# An antibody Fv against a peptidase S24-like protein from Carnobacteriaceae

A leucine in a loop of otherwise small and polar residues was the most distinctive feature of the site on this target, a peptidase S24-like protein from Carnobacteriaceae (the sequence may cover only one domain). The binder was an antibody Fv, with each chain numbered sequentially. All structures and outcomes here were computed rather than measured, and the predicted effects on binding may be mistaken.

Target sequence: MHLIINTPKLNIDDLILLEVTTTDDNPYFSNGSLIAVDTNIKPDFWSTLQDGDFITIESNGLTSEKEMTVRVTKSNDTFILKSTSSYFDFKKELTLDELDSIKVIGKVVFNFNSFDNDVALGKLK

Starting design: VH: EVKLEESGAELVRPGASVTLSCAASGYTFTTYNIHWVKQPPVGGLEWIGTLNLIFDYTAYNQNFKGRATLTADKSSSTAYMELRSLTSEDSAVYYCTRMNLVPDRGSDDSDMDYWGQGTSVTVSS VL: DIQMTQSPSSLSASLGGKVTITCQSSQDIKNHLGWYQHKPGKGPRLLIHYASTLQPDIPSRFSGSGSGRDYSFSISNLEPEDTATYYCLQLYPPTLTFGAGTKLELK

That leucine, target Leu62, was initially surrounded by heavy Asn52, Phe55 and Tyr57 of CDR-H2. Heavy Asp56 formed a salt bridge with target Lys92, while CDR-H3 and the light chain met the target loop on either side of Leu62. Each trial made one or more replacements in the best design so far and was compared with it.

## The target loop and the surrounding CDRs

In trial 1, heavy L101F performed about as well as the starting design in silico and was not kept. In CDR-H3, Leu101 had rested against target Asn60 and Gly61, whereas phenylalanine met only Gly61. The position apparently had room for a ring but drew no benefit from it.

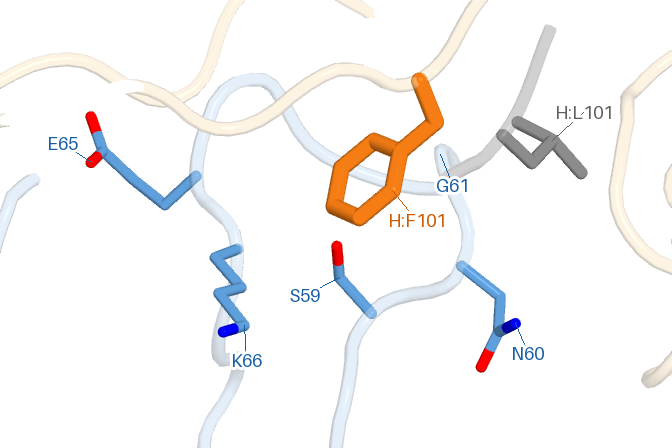
Heavy L101F near target Asn60 and Gly61, with the old side chain in gray, the new one in orange and target residues in blue. Here and below, any dashes link polar atoms that lie close in one sampled model; the text follows the consensus of the predictions, so the two can differ.

Trial 2 combined heavy Y57W with light H32W and underperformed the starting design by a wide margin in silico. Heavy Tyr57 had lain against target Leu62 and Phe88, and light His32, in CDR-L1, against target Ser64. With both tryptophans present, the Fv could not be placed reliably on the target. Either bulky ring may have crowded the interface, but the trial could not separate them.

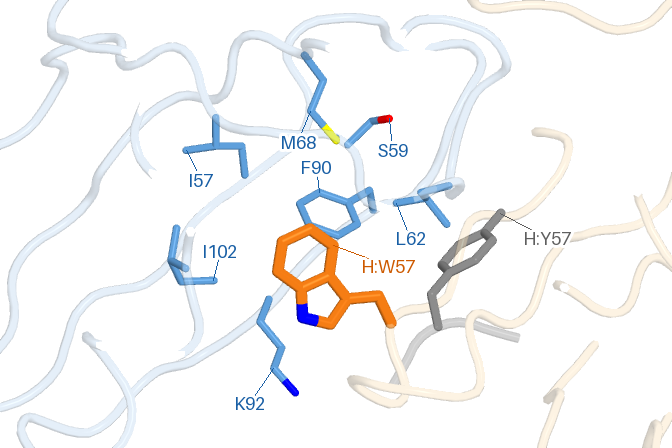
Heavy Y57W, with target residues including Leu62, Met68 and Phe90.

Heavy G106E, in trial 3, left performance in silico essentially unchanged and was set aside. Neither glycine nor glutamate at this CDR-H3 position made a lasting contact with the target, so the added charge presumably had no partner.

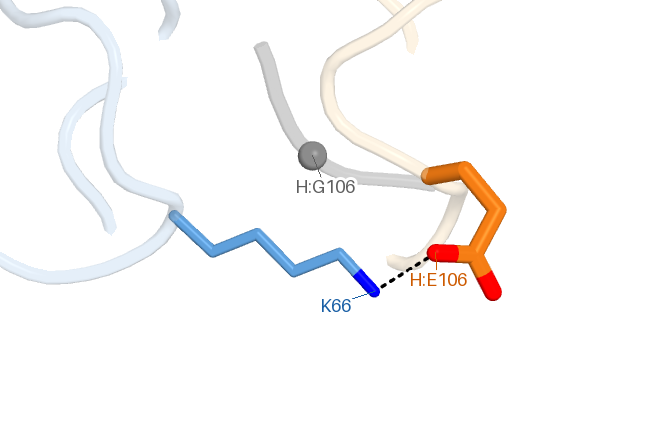
Heavy G106E, shown with target Lys66.

## CDR-H2 and its neighbors around target Leu62

In trial 4, heavy D56G greatly underperformed the starting design in silico. The replacement removed the carboxylate that had paired with target Lys92, and no dependable binding arrangement emerged. The lost charge was one possible cause; another was that glycine loosened the backbone between heavy Phe55 and Tyr57.

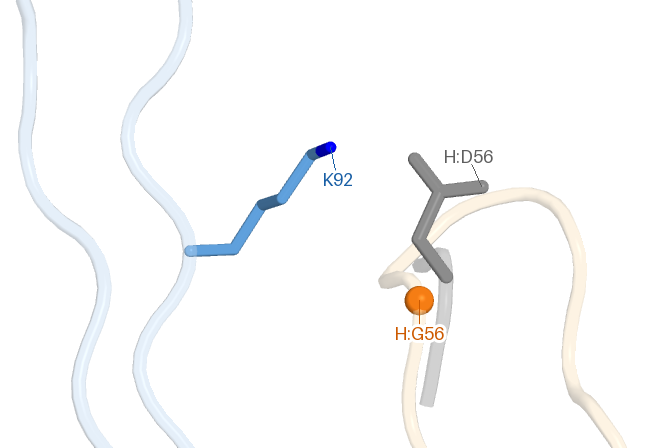
Heavy D56G, shown with target Lys92.

Heavy F55W, in trial 5, outperformed the starting design in silico and became the best design so far. Phenylalanine had occupied a hydrophobic patch formed by target Ile57, Leu62, Phe90 and Ile102. Tryptophan kept those contacts, reached target Lys92 and formed a hydrogen bond to the backbone of target Ser59. The indole probably suited the patch because it offered both a broader nonpolar face and an NH donor.

Nearby, heavy Tyr57 gained contact and a hydrogen bond with target Asp89. The salt bridge from heavy Asp56 disappeared, which suggested that it was dispensable and might not explain trial 4.

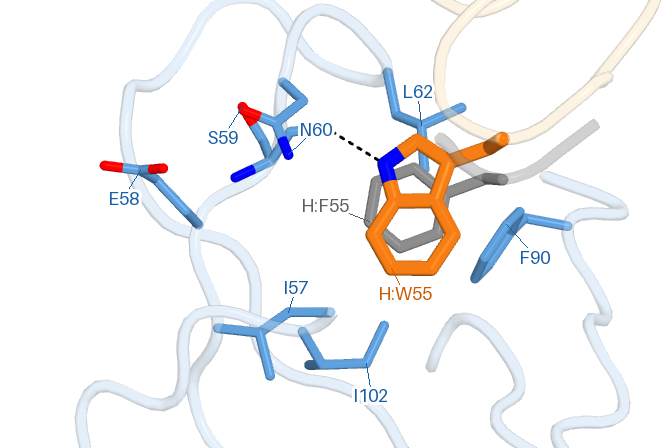
Heavy F55W, with target Ile57, Ser59, Leu62, Phe90 and Ile102.

Trial 6 introduced heavy N52D, which severely underperformed the best design so far in silico. Asn52 had hydrogen-bonded to the backbone of target Asn60 and touched target Leu62; with aspartate, the position of the Fv became uncertain. Aspartate has nearly the same shape but lacks the amide donor, and it may have placed a charge against a backbone carbonyl.

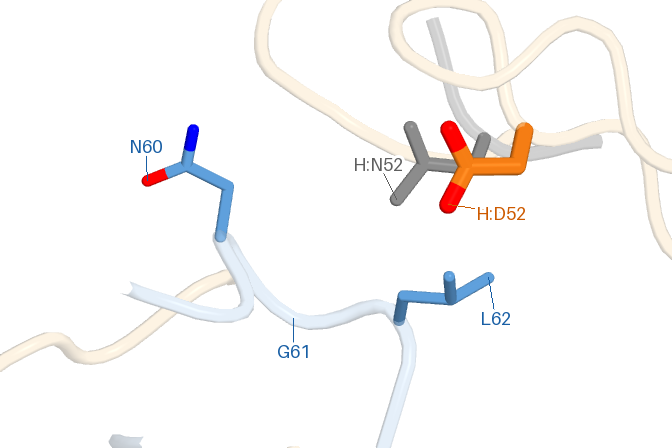
Heavy N52D, with target Asn60, Gly61 and Leu62.

With heavy N33L, trial 7 also underperformed by a large margin in silico. In the best design so far, this CDR-H1 asparagine formed a hydrogen bond to the backbone of target Gly61. Leucine, whose side chain cannot do so, only grazed target Asn60 and Gly61. Heavy Asn52 also lost contact with target Leu62, and heavy Tyr57 with target Asp89, although the heavy Asp56 salt bridge returned. The asparagine thus seemed to help hold the target loop in place.

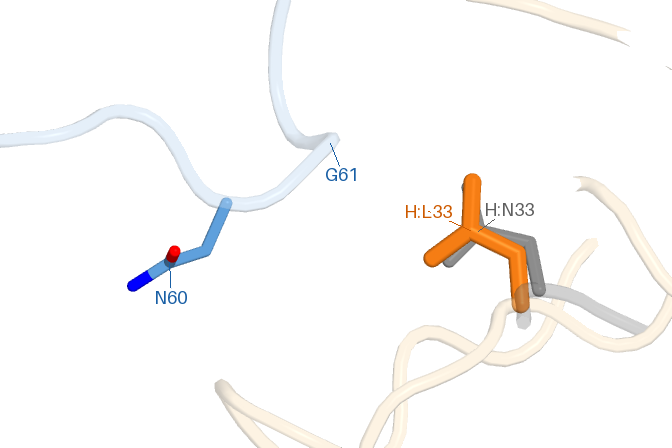
Heavy N33L, with target Asn60 and Gly61.

In trial 8, heavy Y57R underperformed heavily in silico. Tyrosine had contacted target Leu62, Phe88, Asp89 and Phe90, with a hydrogen bond to Asp89, whereas the arginine variant gave no trustworthy model of the complex. Although arginine can pair with aspartate, its flexible, charged side chain was probably a poor substitute for a ring among these mostly nonpolar neighbors.

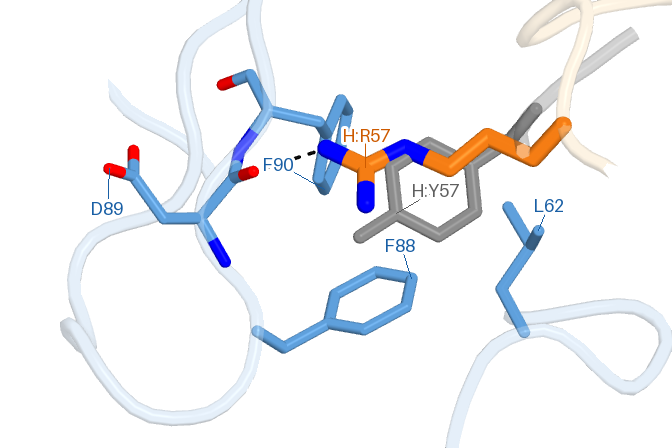
Heavy Y57R, with target Leu62, Phe88, Asp89 and Phe90.

Heavy N52V followed in trial 9 and greatly underperformed the best design so far in silico. Valine could not reproduce the hydrogen bond to the backbone of target Asn60, and again the Fv could not be positioned with confidence. Since neither a charged mimic nor a small hydrophobic residue served, the position appeared to need the neutral amide.

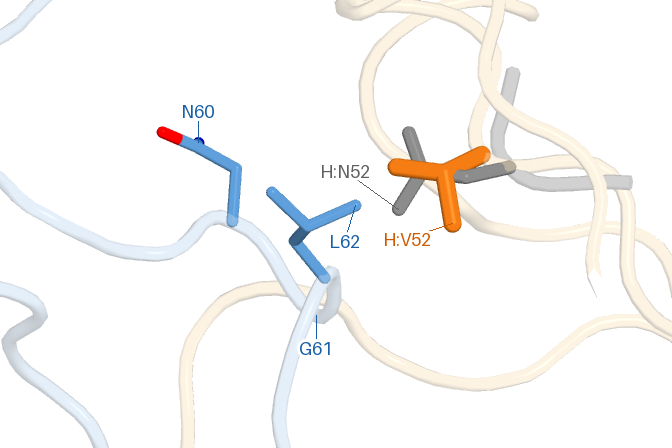
Heavy N52V, with target Asn60, Gly61 and Leu62.

## CDR-H3, CDR-L3 and the rim of the CDR-H2 patch

Trial 10 joined heavy L101F to light Y92T/P93L; the combination outperformed the best design so far in silico and took its place. Heavy Phe101 retained leucine's contacts with target Asn60 and Gly61, but not a backbone hydrogen bond to Gly61. In CDR-L3, light Tyr92 had brushed target Thr21 and Ser64, and threonine brushed only Ser64. Light Pro93 had met target Thr63 and Ser64, and leucine kept only Thr63. Elsewhere, heavy Trp55 reached target Met68.

The local contacts did not explain the gain, though the tryptophan may have become better seated. Heavy L101F had been neutral alone on an earlier background, and no single replacement could be credited.

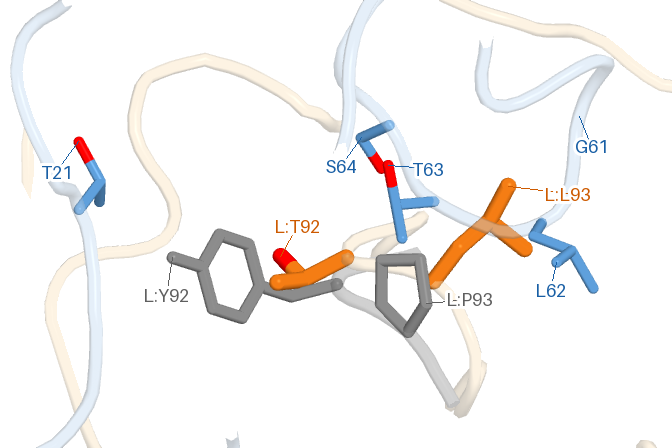
Light Y92T/P93L, with target Thr21, Leu62, Thr63 and Ser64.

In trial 11, heavy Y57L/P103Y markedly underperformed the best design so far in silico. Leucine at heavy position 57 still met target Leu62 and Phe90, but lost Phe88 and Asp89, including a hydrogen bond to the Asp89 backbone. In CDR-H3, heavy Pro103 had only skimmed target Lys66. Tyrosine there lay against target Glu65 and Lys66 and hydrogen-bonded to target Ser59 and the backbones of Gly61 and Thr63. Heavy Ala59 also reached target Phe88, and light Lys30 bonded to target Thr21. These additions may have failed to offset the missing ring at position 57, but the two replacements were confounded.

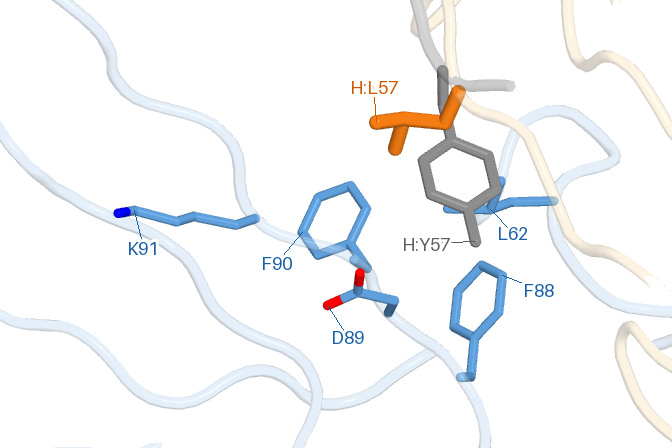
Heavy Y57L, with target Leu62, Phe88, Asp89 and Phe90.

Heavy I54D, in trial 12, roughly matched the best design so far in silico and was not carried forward. Isoleucine had leaned on target Asn60. Aspartate hydrogen-bonded to that residue and engaged target Lys92 through a salt bridge and a backbone hydrogen bond. However, the Fv shifted, and heavy Trp55 lost target Ile102 and its bond to the Ser59 backbone while gaining Lys91. Light Leu93 also reached target Gly61. The polar gains plausibly balanced a poorer fit of the tryptophan.

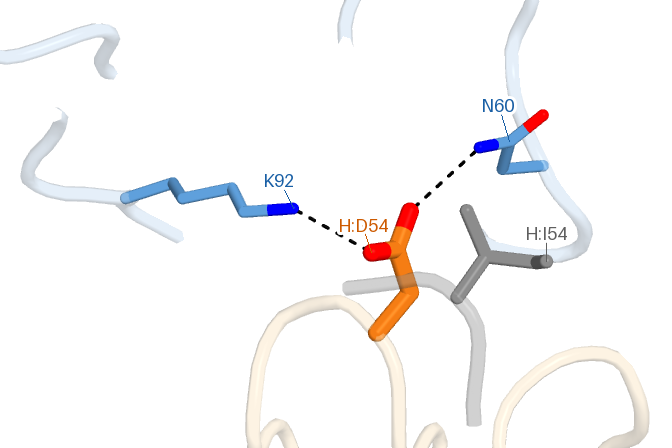
Heavy I54D, with target Asn60 and Lys92.

Trial 13 introduced heavy V102P/P103L, which outperformed its parent in silico and became the best design so far. Heavy Val102 had made only glancing contact with target Ser64, whereas proline settled against Ser64, Glu65 and Lys66. Heavy Leu103, like the proline before it, scarcely reached target Lys66. Farther along, heavy Arg105 gained contact with target Leu18 and a salt bridge to target Glu67. Moving the proline one position may have reshaped CDR-H3 to follow the target surface, although neither replacement was tested alone.

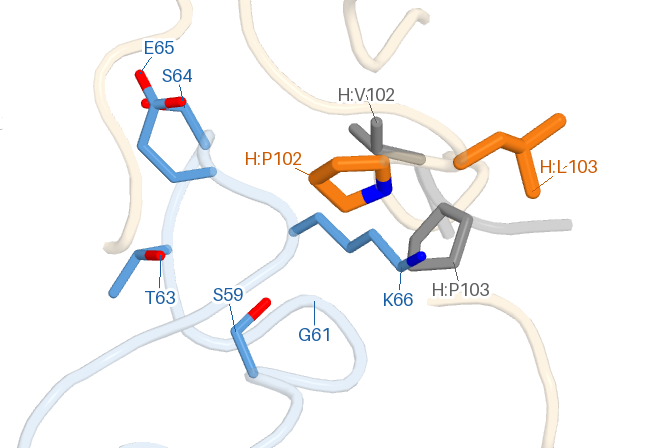
Heavy V102P/P103L, with target residues including Ser64, Glu65 and Lys66.

On its own, in trial 14, heavy Y57L greatly underperformed the best design so far in silico. Leucine kept tyrosine's contacts with target Leu62 and Phe90 but again lost Phe88. New contacts from light Gln27, Lys30 and Pro94, to target Thr22, Glu19 and Tyr87 respectively, did not compensate. Hydrophobicity alone therefore seemed insufficient, and the reach and flat face of tyrosine probably mattered.

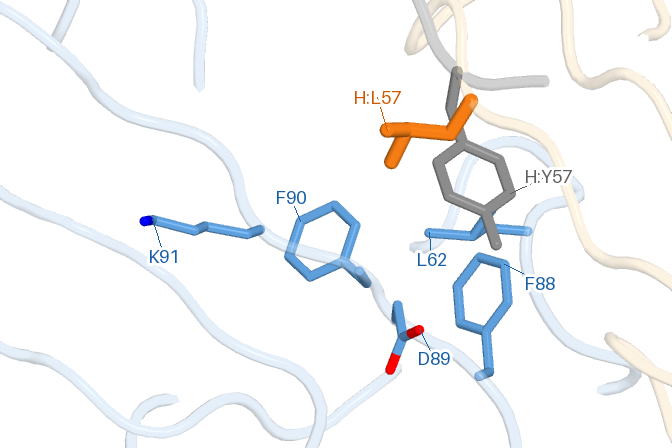
Heavy Y57L, with target Leu62, Phe88, Asp89 and Phe90.

Trial 15 combined heavy P102L with light L93I/P94Q and underperformed the best design so far by a wide margin in silico. Heavy Leu102 gave up proline's close fit against target Ser64, Glu65 and Lys66, only brushing Lys66. Light Ile93 met target Thr22 and Phe88, where leucine had met Leu62 and Thr63. Light Gln94 kept proline's contact with target Phe88, touched Leu62 and hydrogen-bonded to the backbones of Gly61 and Leu62.

The Fv shifted and formed further light-chain hydrogen bonds, but heavy Trp55 lost target Met68 and heavy Arg105 lost target Leu18. Removing two prolines may have relaxed both loops, though no replacement could be singled out.

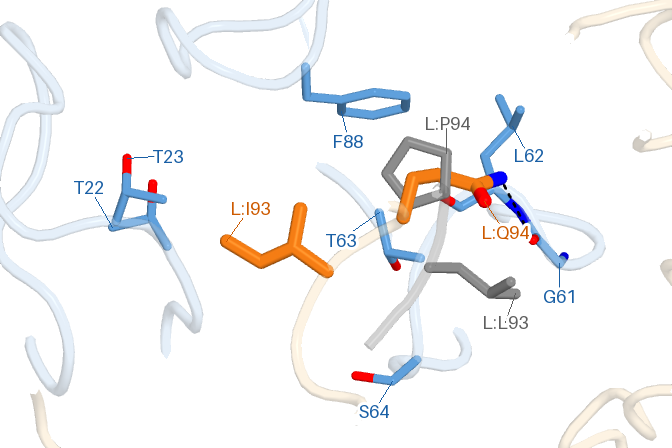
Light L93I/P94Q, with target residues including Thr22, Gly61, Leu62, Thr63 and Phe88.

## The interface as a whole

The best design overall came from trial 13 and carried heavy F55W/L101F/V102P/P103L and light Y92T/P93L. It far outperformed the starting design in silico, with moderate confidence in its predicted interface.

Final design: VH: EVKLEESGAELVRPGASVTLSCAASGYTFTTYNIHWVKQPPVGGLEWIGTLNLIWDYTAYNQNFKGRATLTADKSSSTAYMELRSLTSEDSAVYYCTRMNFPLDRGSDDSDMDYWGQGTSVTVSS VL: DIQMTQSPSSLSASLGGKVTITCQSSQDIKNHLGWYQHKPGKGPRLLIHYASTLQPDIPSRFSGSGSGRDYSFSISNLEPEDTATYYCLQLTLPTLTFGAGTKLELK

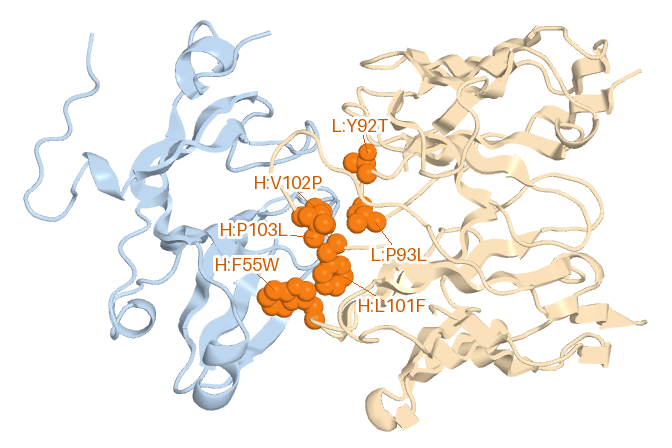
The whole final complex, with the target in pale blue, the binder in pale orange and side chains that differ from the start as orange spheres.

The predictions favored aromatic residues around target Leu62. Tryptophan at heavy position 55 covered the patch lined by target Ile57, Met68, Leu81, Phe90 and Ile102 and bonded to the Ser59 backbone, while tyrosine at heavy 57 spanned target Leu62, Phe88 and Phe90. They also favored asparagines at heavy 33 and 52, whose amides engaged the backbone of target Gly61 and Asn60. With less certainty, since the replacements came in groups, they favored proline at heavy 102, with heavy Arg105 reaching target Glu67, and light Leu93 and Pro94 beside target Thr63 and Phe88.

Heavy positions 54, 101 and 106 tolerated the replacements tried. The predictions argued against leucine or arginine at heavy 57, glycine at heavy 56 and loss of either asparagine amide. Extra hydrogen bonds at the rim offered no predicted advantage when the central aromatic contacts were disturbed.